# Substitutions in a nanobody against a cytochrome c

A histidine, able both to hydrogen bond and to offer a flat ring for packing, sits among the helical residues of this site. The target is a cytochrome c from Campylobacterota, and the binder is a 118-residue nanobody. All structures and binding changes here come from calculation, not experiment.

Target sequence: MKKVIVGLFTLGALALTVHAYDKVERKHDMQMMESAMAQIQKGILSNNDKMALQGAANLKEISNKIEIPQNKAEMDYKPKYAKKIAKDIIKQIDKIEDKIEDGKLHSATASYAEILNKCISCHTKIRAWNY

Starting nanobody: EVQLQASGGGLVQPGGSLRLSCAASGIIFSLYSMSWYRQAPGKQREVVATITTQGLTNYQDSVEGRFTISRDMAKNTVYLQMNSLKPEDTAVYFCNAKNVYNLSLNYWGQGTQVTVSS

Predicted complex (target, then binder):
């Protein structure tokens, strides 16, 4: 763990450049979000707190990472809506985590369903994300 | 220790082909989504192609139809077949591995130079 840091950050002089978030990366992250949602669902259905928590953490990381495309028609130009959806998803993830911390894993199903609704709402409104 | 060893770069003429390989060790390869990135001089690093644990692929528009990402689970290796190479493809190519079940496990290879020039 400790020995990985220097090699990655010193991959030539270009390792420090700002990384642009683009369509391919967004599509890949959407596929990773699907995996995280499946992980949460499996955790709940299997009575597995650790699995559900890890899925929630993964989903939160991706939801925080989502960026609005710069000046592009790739996505229906609704950056404020997309940001609000990501924020609402994070709020529901926090509720899932709280339920698990309280020993109430199965009470997290309502928040899980609301996250799925947010995913669908964004997809139907911002058609470019269906690639 | 996790290692991603990228290879297969070189100098090639326009219209030529190269196959990049990235051999992974120290990870359970089937749990990782694999990607190829590139960075040209003076440019930001950009994603070229991705392949998920389920085999779903995504390509940058400028390479779609010319490049193919694939993976071999038995060899713990991801490939990038690059055909019809153009001078604009000149860059250092990096492989990336990200654990689908724990996104904090995210690793990069050293990179391999691809130069497309006459």

Numbering runs sequentially along each chain, not by an antibody scheme. The histidine is target H28, which accepts or donates a hydrogen bond with binder S33 and touches binder T50. CDR3 lies against target M32, Q39, Q54 and the stretch from N58 to I62, while the framework meets target V18 to E25. Each variant is built from the best design so far, the incumbent, and compared with it.

## N to W at position 58

This CDR2 substitution is predicted to impair binding severely. Binder N58 hydrogen bonds to target Q31, and tryptophan replaces its small amide with a bulky ring. The variant yields no reliable pose, so its contacts cannot explain the loss. The starting design stays.

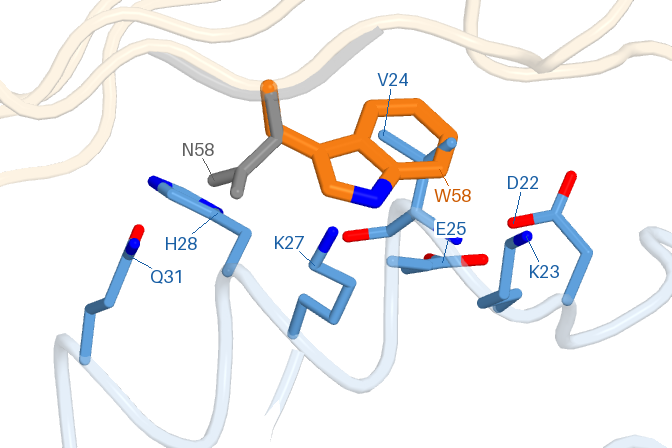
N to W at binder position 58, laid onto the earlier pose near target V24, K27, H28 and Q31, with the old side chain gray, the new one orange and target residues blue. Only one of the repeated predictions is pictured each time, with dashes for its possible hydrogen bonds; only those that persist from model to model count as bonds in the text.

## T to P at position 50

With proline at this CDR2 position, the nanobody is predicted to bind more tightly. T50 rests against target H28, whereas P50 reaches V24 as well, suggesting that a compact nonpolar ring suits this patch. Binder Q60 also gains a hydrogen bond to target D22. The gain comes even though binder S33 leaves target M32, binder L56 slips from Q31, and binder N58 loses its hydrogen bond. P50 is carried forward.

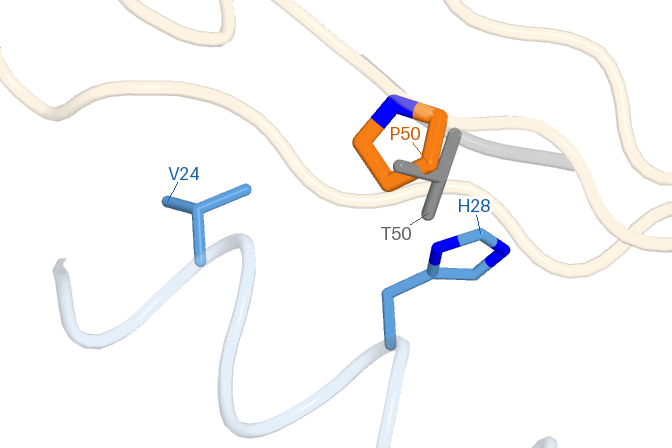
T to P at binder position 50, with target V24 and H28.

## S to N at position 33

The calculation strongly disfavors this CDR1 substitution. S33 hydrogen bonds to target H28, but N33 merely leans on it. The bond from binder Q60 to target D22 disappears too, as does the contact of binder V100 with target M32. The longer amide probably cannot reproduce the geometry of serine's hydroxyl. S33 stays.

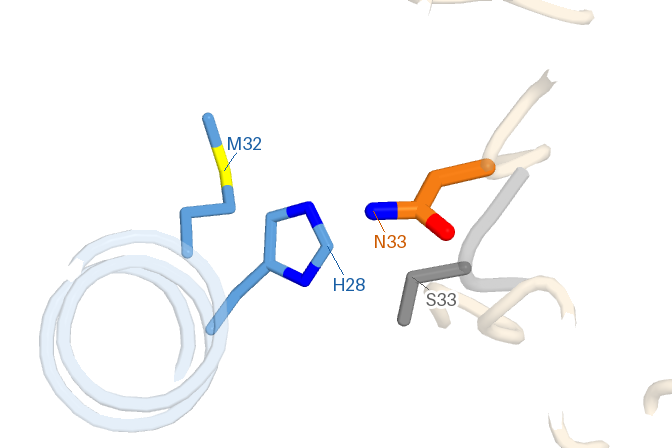
S to N at binder position 33, with target H28 and M32.

## L to F at position 103

Phenylalanine at this CDR3 position is predicted to improve binding. L103 lies against target N58, E61 and I62, and its backbone hydrogen bonds to that asparagine. F103 keeps all this and extends to target M32, whose flexible, nonpolar side chain is a good partner for an aromatic ring.

Elsewhere, binder K98 gains a salt bridge with target E61, binder Y101 loses its packing against Q39, and binder E46 approaches the similarly charged target D22. F103 joins the incumbent.

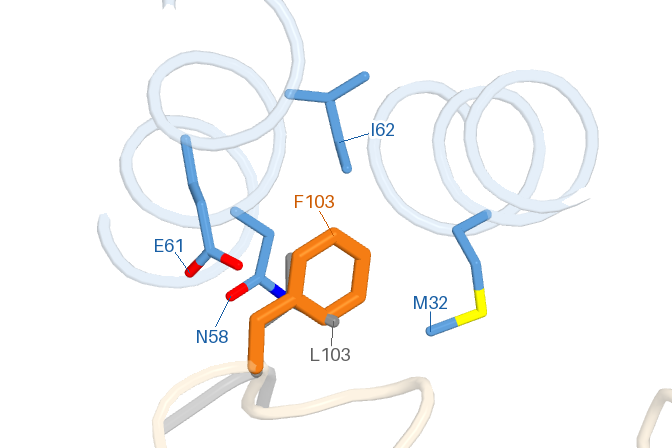
L to F at binder position 103, with target M32, N58, E61 and I62.

## F to W at position 103

The tryptophan variant is expected to be a weaker binder. W103 touches the same target residues as F103 and keeps the backbone hydrogen bond. Packing even returns at binder S33, L56 and Y101, so the contacts do not account for the decline. The larger ring may fit the space less comfortably. F103 stays.

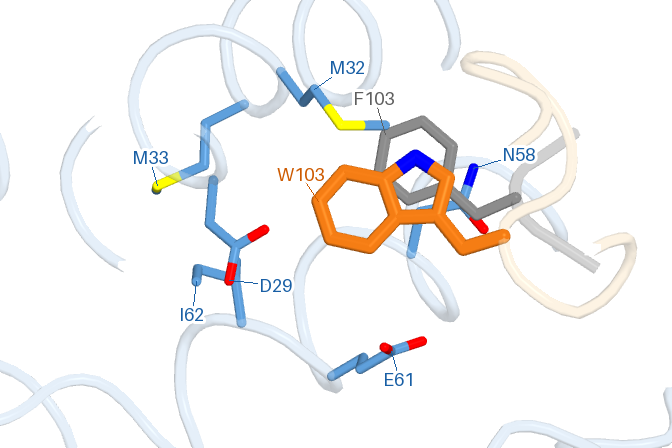
F to W at binder position 103, with target D29, M32, M33, N58, E61 and I62.

## L to R at position 105

Predicted binding is essentially unchanged by this CDR3 substitution. Neither leucine nor arginine maintains contact with the target, so the added charge apparently finds no partner. The incumbent keeps L105.

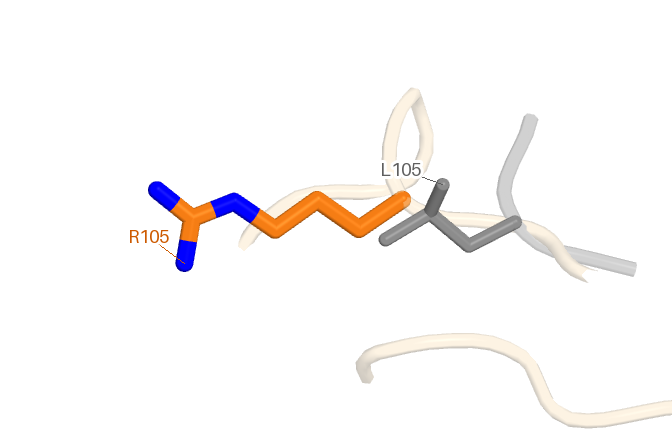
L to R at binder position 105, with no target residue near enough to show.

## L to T at position 56 and Y to L at position 101

Together, these substitutions perform about as well as the incumbent in silico. Either residue at CDR2 position 56 only grazes target Q31. In CDR3, L101 retains the hydrogen bonds of Y101 to target Q39 and N58, which come from the backbone and need no ring. Binder V100 adds a backbone hydrogen bond to target S35, without evident benefit. Neither substitution is kept.

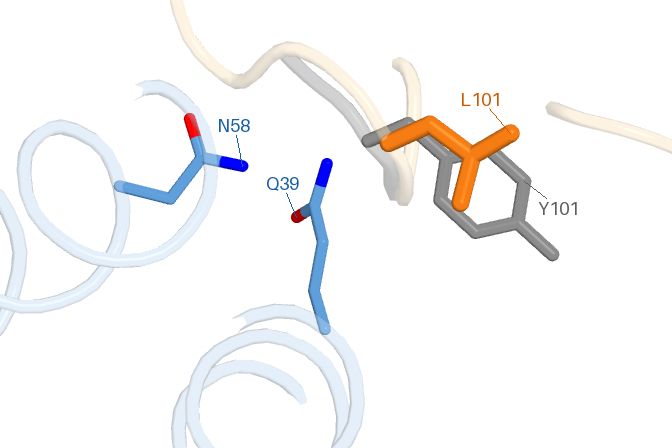
Y to L at binder position 101, with target Q39 and N58.

## T to A at position 52 and F to L at position 103

This pair is predicted to bind far more weakly. In CDR2, T52 brushes target H28 and Q31, while A52 brushes only Q31. Returning to L103 gives up target M32, and the salt bridge between binder K98 and target E61 goes, although binder Y101 again lies against Q39. The result agrees with the earlier preference for phenylalanine, but the share owed to A52 is unknown. The incumbent stands.

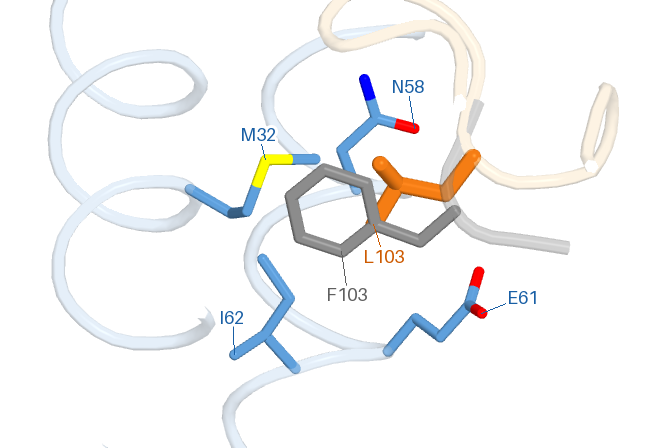
F to L at binder position 103, with target M32, N58, E61 and I62.

## Y to T at position 59

The calculation is indifferent to this CDR2 substitution. Tyrosine and threonine alike make only glancing contact with target V24, so the ring seems to contribute little to the interface. Y59 remains.

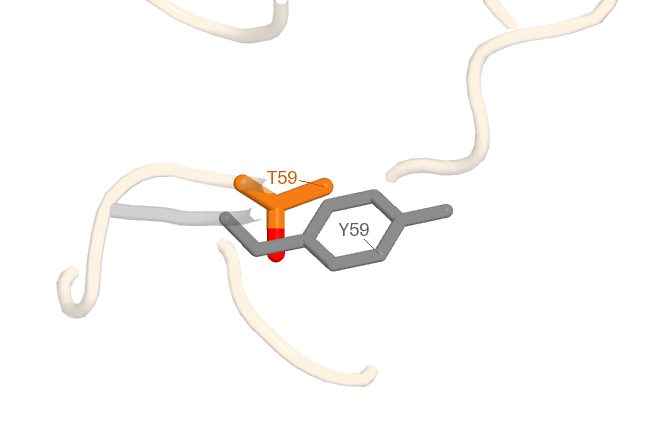
Y to T at binder position 59, with no target residue close enough to draw.

## N to G at position 99

Glycine at this CDR3 position leaves predicted binding about where it was. Both residues sit at the fringe of target M32, leaving little side-chain contact to lose. Binder Y101 regains its packing against target Q39, to no clear effect. N99 is retained.

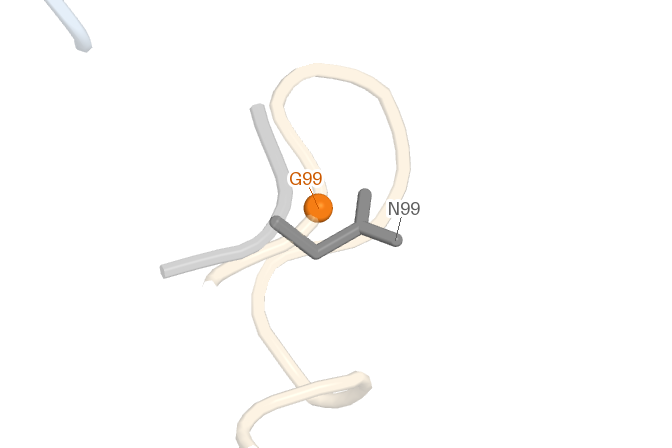
N to G at binder position 99, with no target residue within drawing range.

## F to Y at position 103

The tyrosine variant underperforms in silico. Y103 preserves the contacts of F103 and adds a hydrogen bond to the backbone of target M32. That bond may not repay the cost of removing water from the hydroxyl, or the extra bulk may crowd the site. With leucine, tryptophan and tyrosine all behind phenylalanine, the inference is that this space prefers a nonpolar ring of just that size. F103 stays.

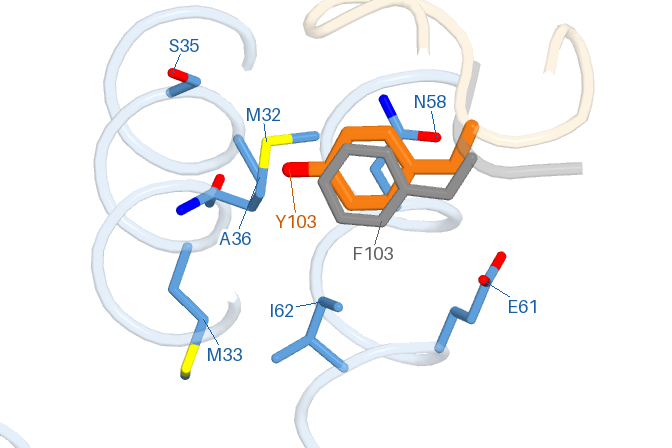
F to Y at binder position 103, with target M32, M33, S35, A36, N58, E61 and I62.

## P to A at position 50 and N to P at position 102

This combination is heavily disfavored by the calculation. In the incumbent, P50 covers target V24 and H28, and N102 in CDR3 both touches and hydrogen bonds to target Q54. Alanine offers less surface, while proline removes the amide and constrains the loop. No dependable pose emerges, and either substitution could be responsible. Both are discarded.

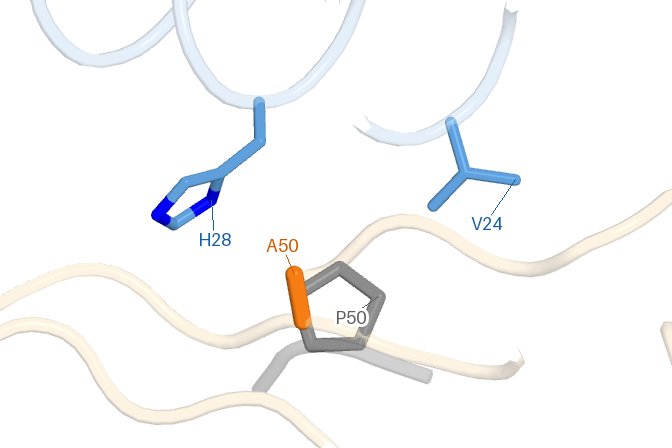
P to A at binder position 50, with target V24 and H28.

## T to N at position 52

Asparagine here is expected to make a binder of similar strength. N52 loses threonine's faint contact with target H28 and still skims Q31, suggesting a peripheral position. New backbone hydrogen bonds, from binder R45 to target A20 and binder V100 to target S35, bring no clear advantage. T52 stays.

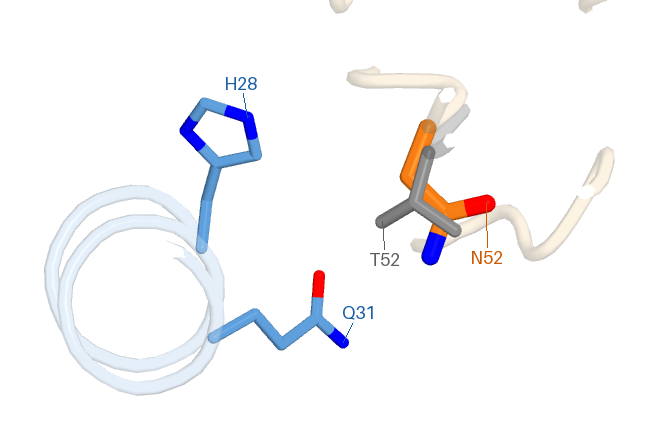
T to N at binder position 52, with target H28 and Q31.

## Y to F at position 101

Removing this hydroxyl has no appreciable effect on predicted binding. F101 keeps the backbone hydrogen bonds to target Q39 and N58 and settles against Q39, while binder Q60 picks up contact with target V24. As with leucine, the backbone appears to matter more than the side chain. Y101 is kept.

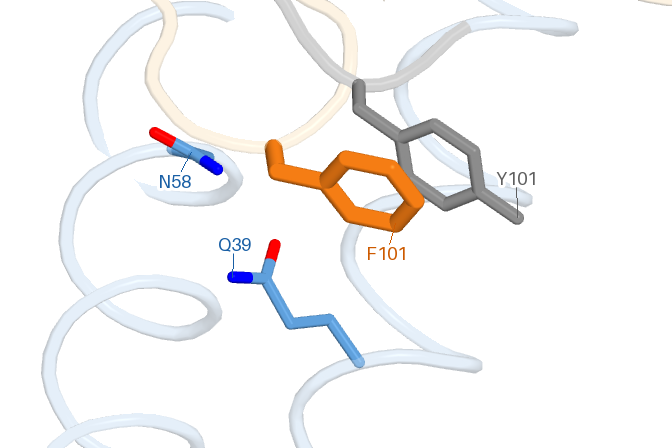
Y to F at binder position 101, with target Q39 and N58.

## S to A at position 35

This CDR1 variant is level with the incumbent in silico. Binder S35 scarcely reaches target H28, and A35 has no lasting contact. Unlike the hydroxyl of S33, this one seems dispensable. The incumbent is unchanged.

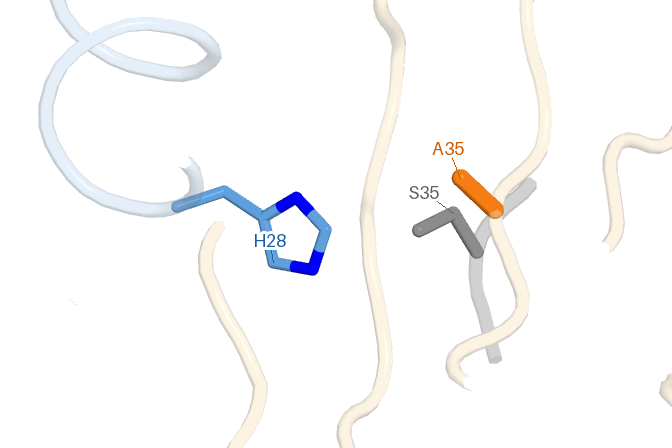
S to A at binder position 35, with target H28.

## L to D at position 31 and N to W at position 58

The double variant is predicted to bind more tightly. CDR1 position 31 has no sustained target contact as either leucine or aspartate. Binder N58, by now resting against target V24 and K27, gives way to a tryptophan lying across K27, H28 and Q31. Binder L56 also returns to Q31.

W58 fared very poorly in the starting design, but it now accompanies D31, P50 and F103. Perhaps its broad ring finds room because binder N58 had already lost its hydrogen bond to Q31 when P50 arrived. No variant separates W58 from D31 in this background, so the credit belongs to the pair. Both are carried forward.

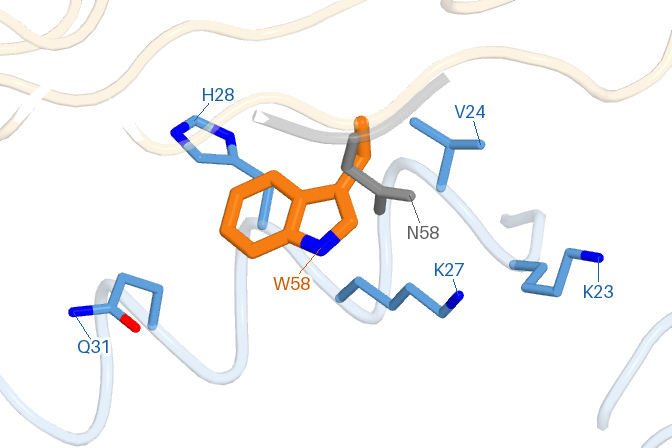
N to W at binder position 58, with target K23, V24, K27, H28 and Q31.

## The resulting design

The best design overall carries D31, P50, W58 and F103. It has a confidently modelled interface and is predicted to bind far more tightly than the start.

Final nanobody: EVQLQASGGGLVQPGGSLRLSCAASGIIFSDYSMSWYRQAPGKQREVVAPITTQGLTWYQDSVEGRFTISRDMAKNTVYLQMNSLKPEDTAVYFCNAKNVYNFSLNYWGQGTQVTVSS

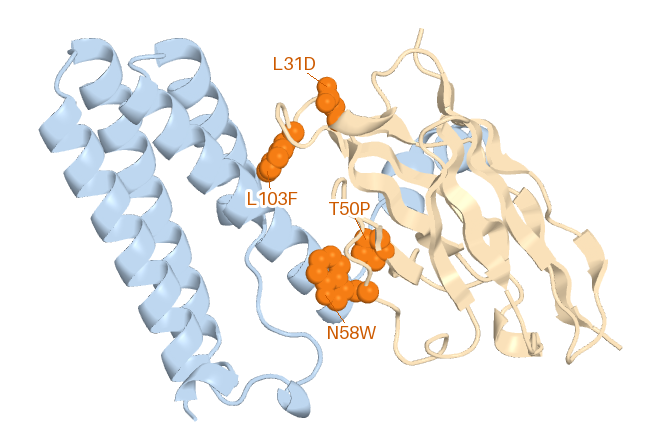
The final complex, with the target pale blue, the binder pale orange and side chains that differ from the start as orange spheres.

## What this target wants

Around target H28, the predictions favor a small hydroxyl at binder position 33 and proline at 50. Tryptophan at 58 is favored only in the later background, together with D31. Between target M32 and I62, they favor phenylalanine at binder position 103.

Supporting contacts in the model include the backbone of binder 101, N102 against target Q54, and salt bridges from binder D61 to target K23 and binder K98 to target E61. Binder positions 35, 59, 99, 101 and 105 tolerate the substitutions tried.

The predictions argue against asparagine at 33, against leucine, tyrosine or tryptophan at 103, and against combining A50 with P102. Added hydrogen bonds and larger rings do not reliably improve predicted binding unless they fit their surroundings.